Designing a helical minibinder for a methyl-accepting transducer domain

How does a small protein grip a long helical surface where greasy side chains lie among charged and polar ones? Covering the former releases water, while burying the latter without partners costs energy. The target posing this problem is a methyl-accepting transducer domain-containing protein from the Solemya pervernicosa gill symbiont.

Target sequence: MTHVVAESKEGANQQQMKIEQVATAMNEMAATVDEVARSASVAADTASEADNSASGGRKVVAETISEINSLADEVSRASGIINKLEAESQEIGTVADRHG

Starting binder, 82 residues: SDDDDDDDDDDDRRRRRRLRKKLRKIRKLFEKHRKLAEEFYKAAAELLKGGPGYDPEQLKKLKKLRSKVKKIGEKIFEVADS

A model of the two together, with the target as the first chain:
Amino acid sequence: MTHVVAESKEGANQQQMKIEQVATAMNEMAATVDEVARSASVAADTASEADNSASGGRKVVAETISEINSLADEVSRASGIINKLEAESQEIGTVADRHG
Amino acid sequence: SDDDDDDDDDDDRRRRRRLRKKLRKIRKLFEKHRKLAEEFYKAAAELLKGGPGYDPEQLKKLKKLRSKVKKIGEKIFEVADS
């Protein structure tokens, strides 16, 4: 009985650490995608300013910028979901500690 | 004090296991989402290099990539809600 309880706590701690590692990796991936998105957005702004005479090209640039921003929002939402699930995992761990 | 109080521990263990499974699934989907998002941003940069004379083939590629990314994003949200 004692070893089962010790294994359960150690297993819960290991799972919590793995969840935090996943959340950290996902936040780093989101930051990397955000930096790439910022660079693409700067390039899009530059191209749009240079395009004075081709209305079709301006529309494509504007739509590309809109899709860049929409994708950045998706990444942010996904990162937020990971953060929420990580917080739920900590809540479960906090309850176990209060009984320990 | 014995093992019937394992119901609280068992509920926490089941919930944590379900949560870990969900996070693992989302991690895999997020990695795929990130990889396709990077491809999208690279393709977007290439299209923007052409300025007003955009390449219609590159635009087609961008739309396909965006659709793939959107599908995976929707899967992430569905798994999170399940």

All structures and all shifts in binding described here come from computation, with no experiment to confirm them. Each mutant is made from the running best, initially the starting binder, and mutations always refer to binder residues.

What does R15F+Y54E do?

Prediction: It is far inferior by the score. Binder R15 originally meets target I92, and loop residue Y54 covers target G57 and V60. Glutamate may suit that nonpolar patch poorly, but the mutant cannot be placed reliably, and neither mutation is isolated.

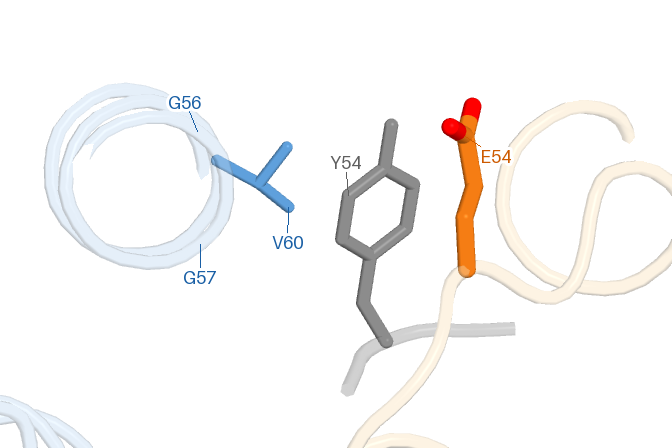
Y54E overlaid on the earlier pose near target G56, G57 and V60, with the old side chain gray, the new orange and target residues blue. The close-ups each come from a single predicted structure, whose polar contacts are dashed; the text goes by what most predictions agree on, which may be fewer bonds.

How does L47E fare?

Prediction: Predicted affinity decreases sharply, and no dependable complex emerges. Binder L47 only grazes target V60 and T64, so the cost may come from putting charge in a sheltered spot or from disturbing the binder's own packing.

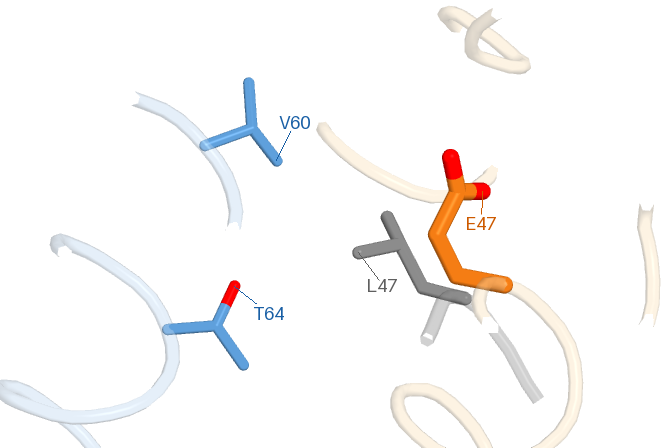
L47E on the earlier pose, beside target V60 and T64.

What about A37G+Y54P?

Prediction: The pair is strongly deleterious, leaving the binding mode uncertain. Binder A37 lightly brushes target V33 and L71. Glycine could loosen the first helix, while proline removes the ring covering target G57 and V60 and may bend the loop.

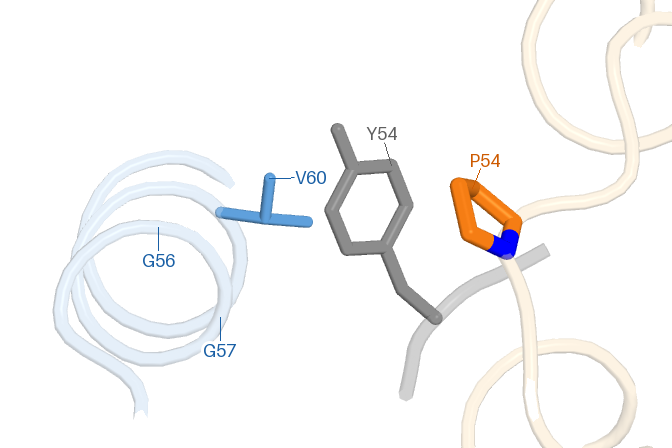
Y54P on the earlier pose, near target G56, G57 and V60.

What follows from R16Y+F77Y?

Prediction: This mutant is inferior by the score. Binder R16 starts against target Q15 and I92, and F77 against target R77, A78 and I81. Either new hydroxyl might lack a partner, but there is no trustworthy structure to check.

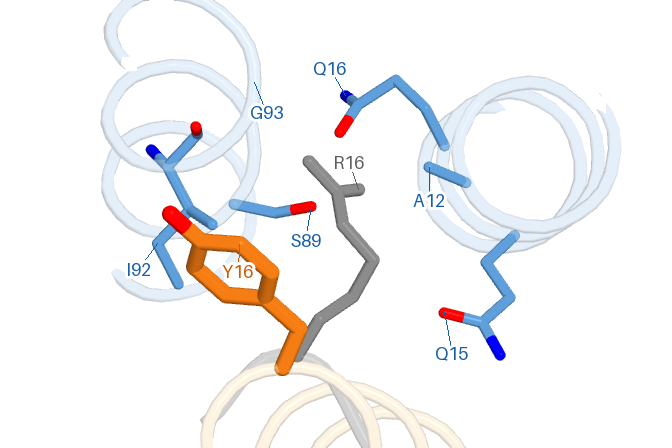
R16Y on the earlier pose, among target A12, Q15, Q16, S89, I92 and G93.

And R16N+L23Y+L48E+V69Y?

Prediction: A large decrease in predicted affinity follows, without a credible placement. Binder L23 normally touches target I19, I82 and L85, L48 meets target A44 and V61, and V69 meets target L71. Adding bulk or charge at these greasy contacts is a plausible cause, though individual effects are unknown.

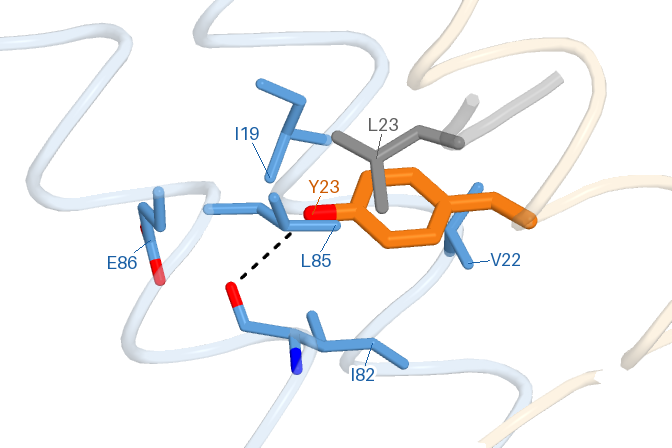
L23Y with target I19, V22, I82, L85 and E86.

What happens with L23F+F77R?

Prediction: The combination is neutral and is not kept. Binder F23 retains target I19 and L85 but trades I82 for S89. The new arginine still reaches target I81, although it approaches the like charge of target R77. The binder shifts, gaining contacts near its loop and losing those between its Y41 and target I68, so gains and losses may cancel.

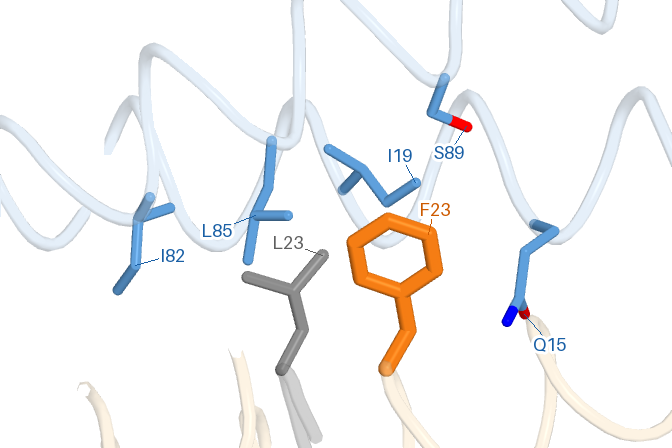
L23F with target Q15, I19, I82, L85 and S89.

How does R16Y+R34I+F77E+A80I compare?

Prediction: By the score it is much inferior, and its position is unresolved. Previously, binder R34 lies against target M29 and V33, while F77 and A80 share target I81. Charge and extra bulk around that isoleucine could both be costly.

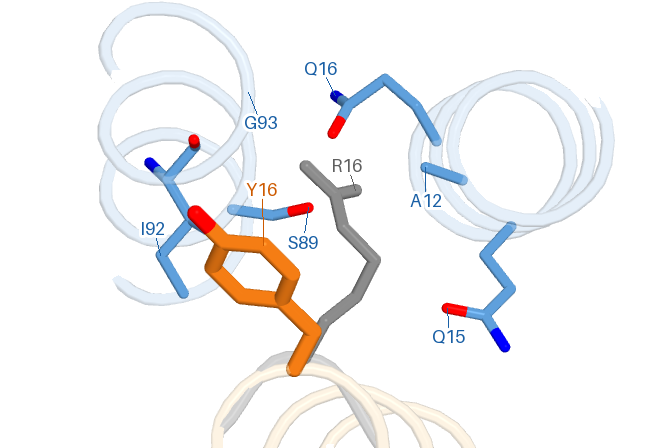
R16Y superimposed on the earlier pose by target A12, Q15, Q16, S89, I92 and G93.

What is the effect of Y41H+A80L?

Prediction: These mutations are highly deleterious together and yield no reliable complex. Binder Y41 nestles among target V33, V36, A37, I68 and L71, hydrogen bonding to the backbone of I68 and A72. Histidine probably cannot reach as far, and leucine may crowd target I81.

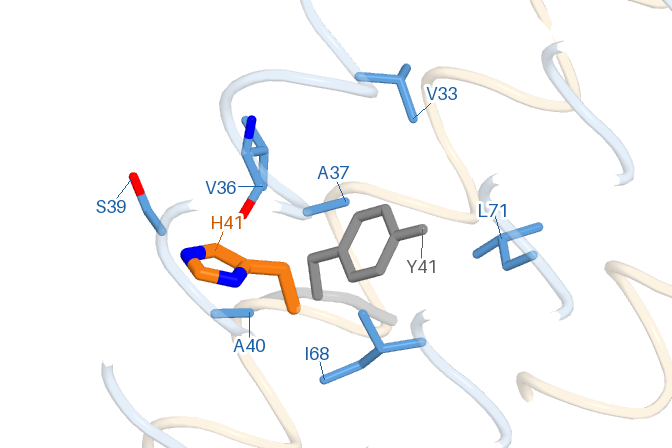
Y41H on the earlier pose, amid target V33, V36, A37, S39, A40, I68 and L71.

What does A80V do alone?

Prediction: Predicted affinity decreases greatly. Binder A80 rests on target I81, whereas the valine mutant finds no convincing fit. A branched side chain may be too wide here or less comfortable in the helix. The leucine and isoleucine mutants are consistent with a size limit.

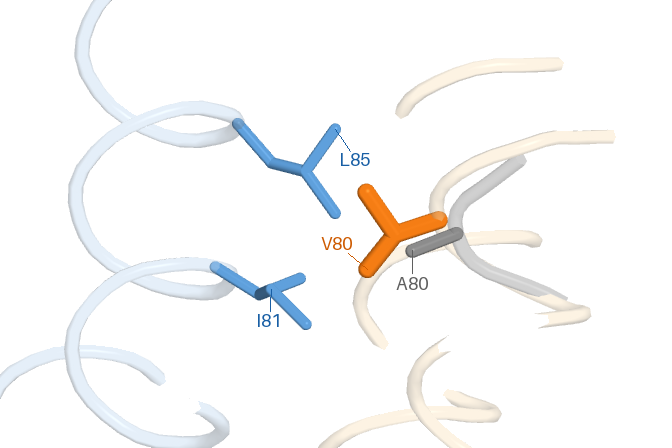
A80V on the earlier pose, facing target I81 and L85.

What comes of L59H?

Prediction: It is beneficial and becomes the running best. Histidine preserves the leucine's contact with target V60 and adds a hydrogen bond to target E63. A polar ring seems suited to this border between greasy and acidic surface. Elsewhere, binder H33 gains target E74 as a neighbor, and binder R27 loses target V22.

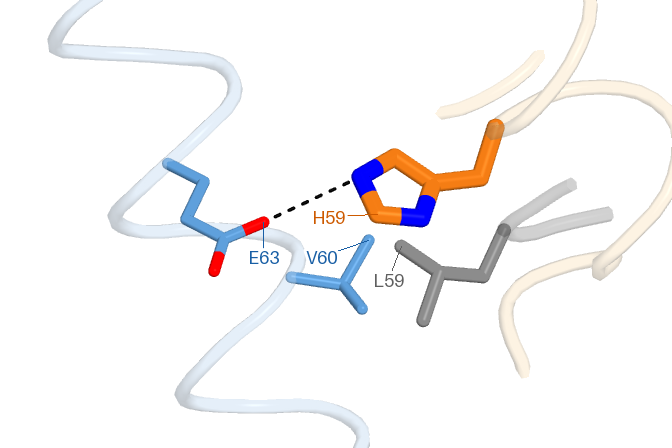
L59H beside target V60 and E63.

With H59 in place, what does L19V change?

Prediction: Predicted affinity is essentially unchanged, so leucine stays. Binder L19 contacts target E88 and I92 in the running best, while valine contacts S89. One modest contact patch apparently substitutes for another.

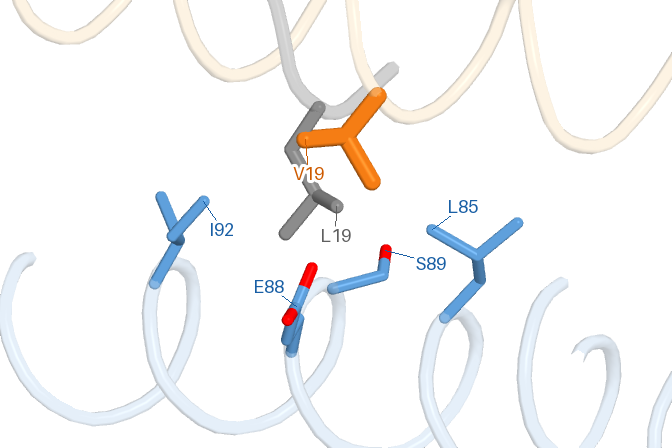
L19V with target L85, E88, S89 and I92.

How about A37V?

Prediction: The mutant is far inferior by the score and cannot be positioned with confidence. Binder A37 now sits against target M29 and L71. Two additional methyl groups may hold the helices apart where alanine lets them approach closely.

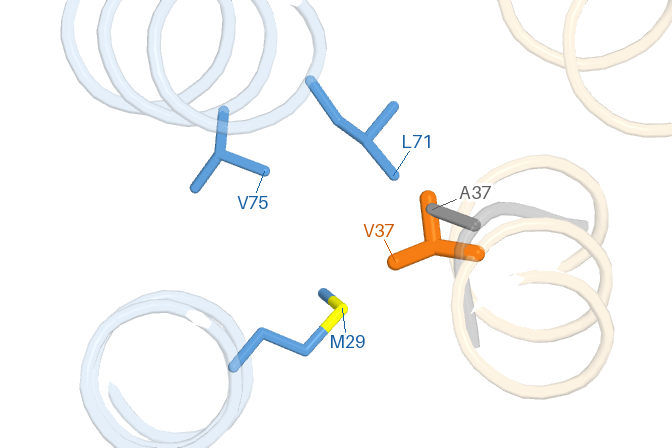
A37V near target M29, L71 and V75.

Where does R34Q+Y41L+H59Y+G73I lead?

Prediction: Predicted affinity decreases. Binder Q34 keeps target M29, Y59 keeps target V60 and the bond to E63, and I73 presses on target E74, which glycine hardly reached. L41 remains among mostly nonpolar neighbors but loses tyrosine's backbone hydrogen bonds to target I68 and A72. That loss is a likely contributor, although binder F30 and H33 also lose interactions.

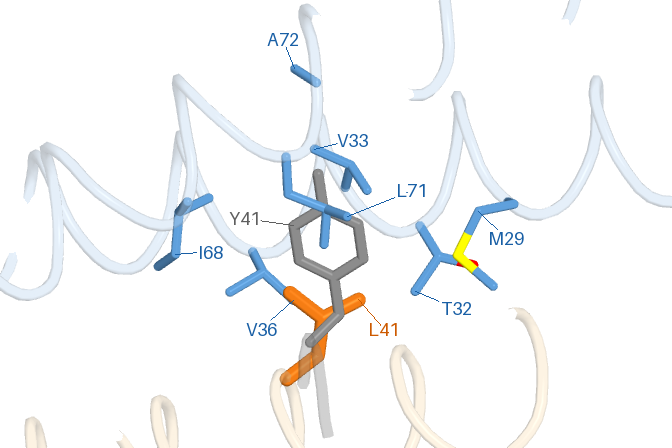
Y41L among target M29, T32, V33, V36, I68, L71 and A72.

What does K63M+G73A bring?

Prediction: This mutant is superior by the score, and both mutations carry forward. Binder M63 settles against target E67 and A73 against target E74, where the old residues made only glancing contact. Binder K70 gains a salt bridge to target E67, and binder R15 meets target I92. Alanine may also steady the second helix, but the two contributions cannot be separated.

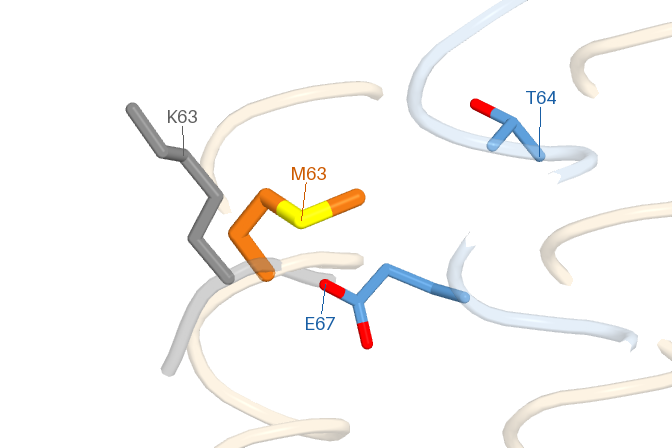
K63M next to target T64 and E67.

What results from K64R?

Prediction: It is neutral, leaving the running best as it is. Neither side chain touches the target consistently, and the charge is conserved. A few contacts appear elsewhere without evident benefit.

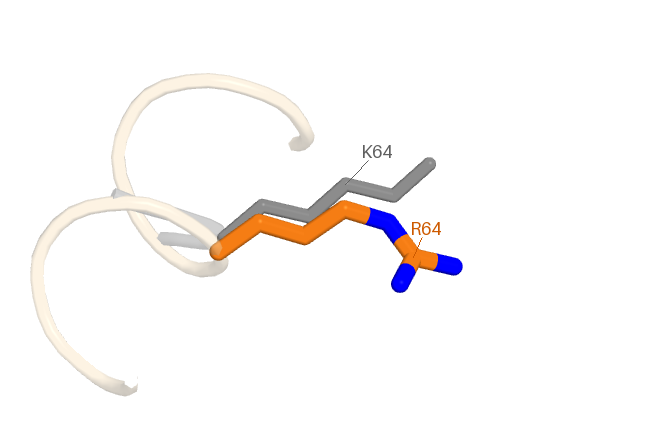
K64R, with the old binder laid onto the new pose and no target residue close enough to draw.

How does D5E+D9L+D12L+V69A perform?

Prediction: Predicted affinity increases, and all four mutations join the running best. Binder D9 and D12 only skim the target, whereas L9 lies against target A96 and L12 against target I92. E5 has no lasting contact, and A69 stays marginal to target L71 and E74. The leucines offer the likeliest explanation, covering nonpolar surface and perhaps favoring helix in an aspartate-rich stretch, but neither is tested alone.

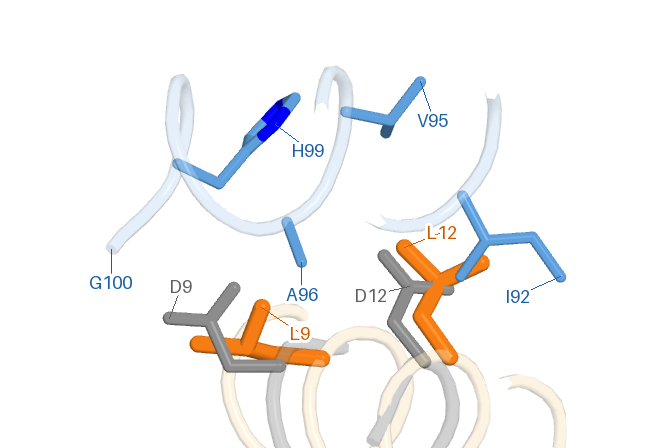
D12L and D9L near target I92, V95, A96, H99 and G100, with the old binder laid onto the new pose.

And R16W?

Prediction: The score is about level, and arginine is retained. Tryptophan keeps target I92 and G93, adds S89 and A96, and hydrogen bonds to S89. Meanwhile binder R15, Y41 and L48 lose contacts, possibly offsetting the local gain.

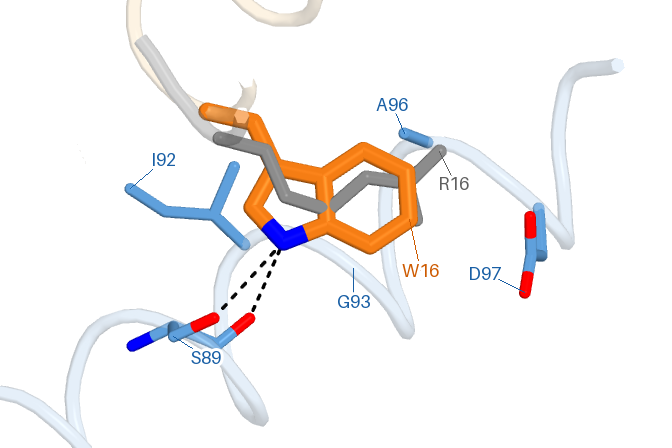
R16W with target S89, I92, G93, A96 and D97.

What happens with R16Q+I26F+F30T+A44Y?

Prediction: The set is severely deleterious, with no believable arrangement on the target. Beforehand, binder I26 touches target I82, F30 spans target A78, S79 and I82, and A44 meets target I68. Threonine removes a broad nonpolar face, while the new rings may overfill their sites. No single mutation can be blamed.

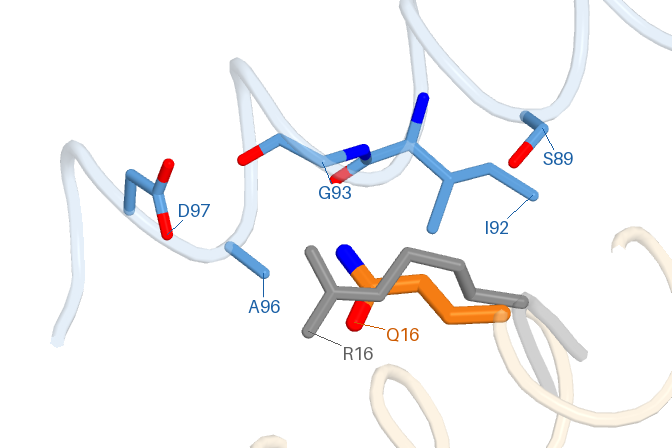
R16Q on the earlier pose, by target S89, I92, G93, A96 and D97.

The best design overall carries D5E+D9L+D12L+L59H+K63M+V69A+G73A. It is far superior to the start by the score, and its modelled interface is moderately confident.

Final sequence: SDDDEDDDLDDLRRRRRRLRKKLRKIRKLFEKHRKLAEEFYKAAAELLKGGPGYDPEQHKKLMKLRSKAKKIAEKIFEVADS

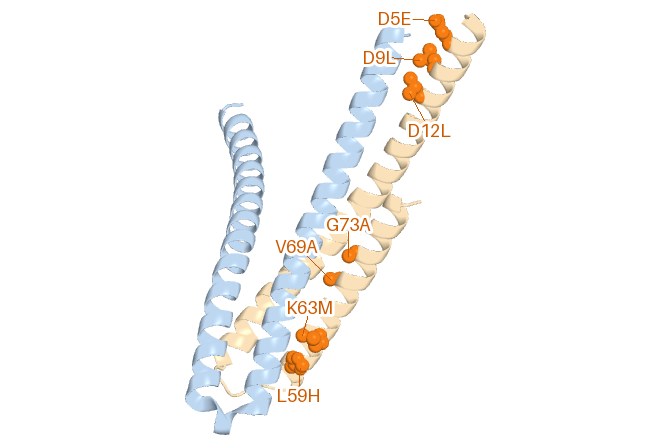
The final complex, with the target pale blue, the binder pale orange and side chains that differ from the start as orange spheres.

What does this target want from a binder?

The predictions favor a long nonpolar stripe on the binder's first helix. L9 and L12 cover target A96 and I92, L23, I26 and F30 gather around target I82, and F40, Y41 and A44 around target I68. Y41 also bonds to the target backbone, while binder L47, L48 and Y54 continue the stripe toward target V60 and V61.

Along the acidic edge, they favor polar partners on the second helix: H59 for target E63, R66 for target E67 and E74, and K70 for target E67. Alanine is favored at binder positions 37 and 80, and it accompanies a gain at 73. The clearest things to avoid, each shown by a single mutation, are valine at 37 or 80 and glutamate at 47. Extra local contacts, as tryptophan at 16 shows, need not raise predicted affinity.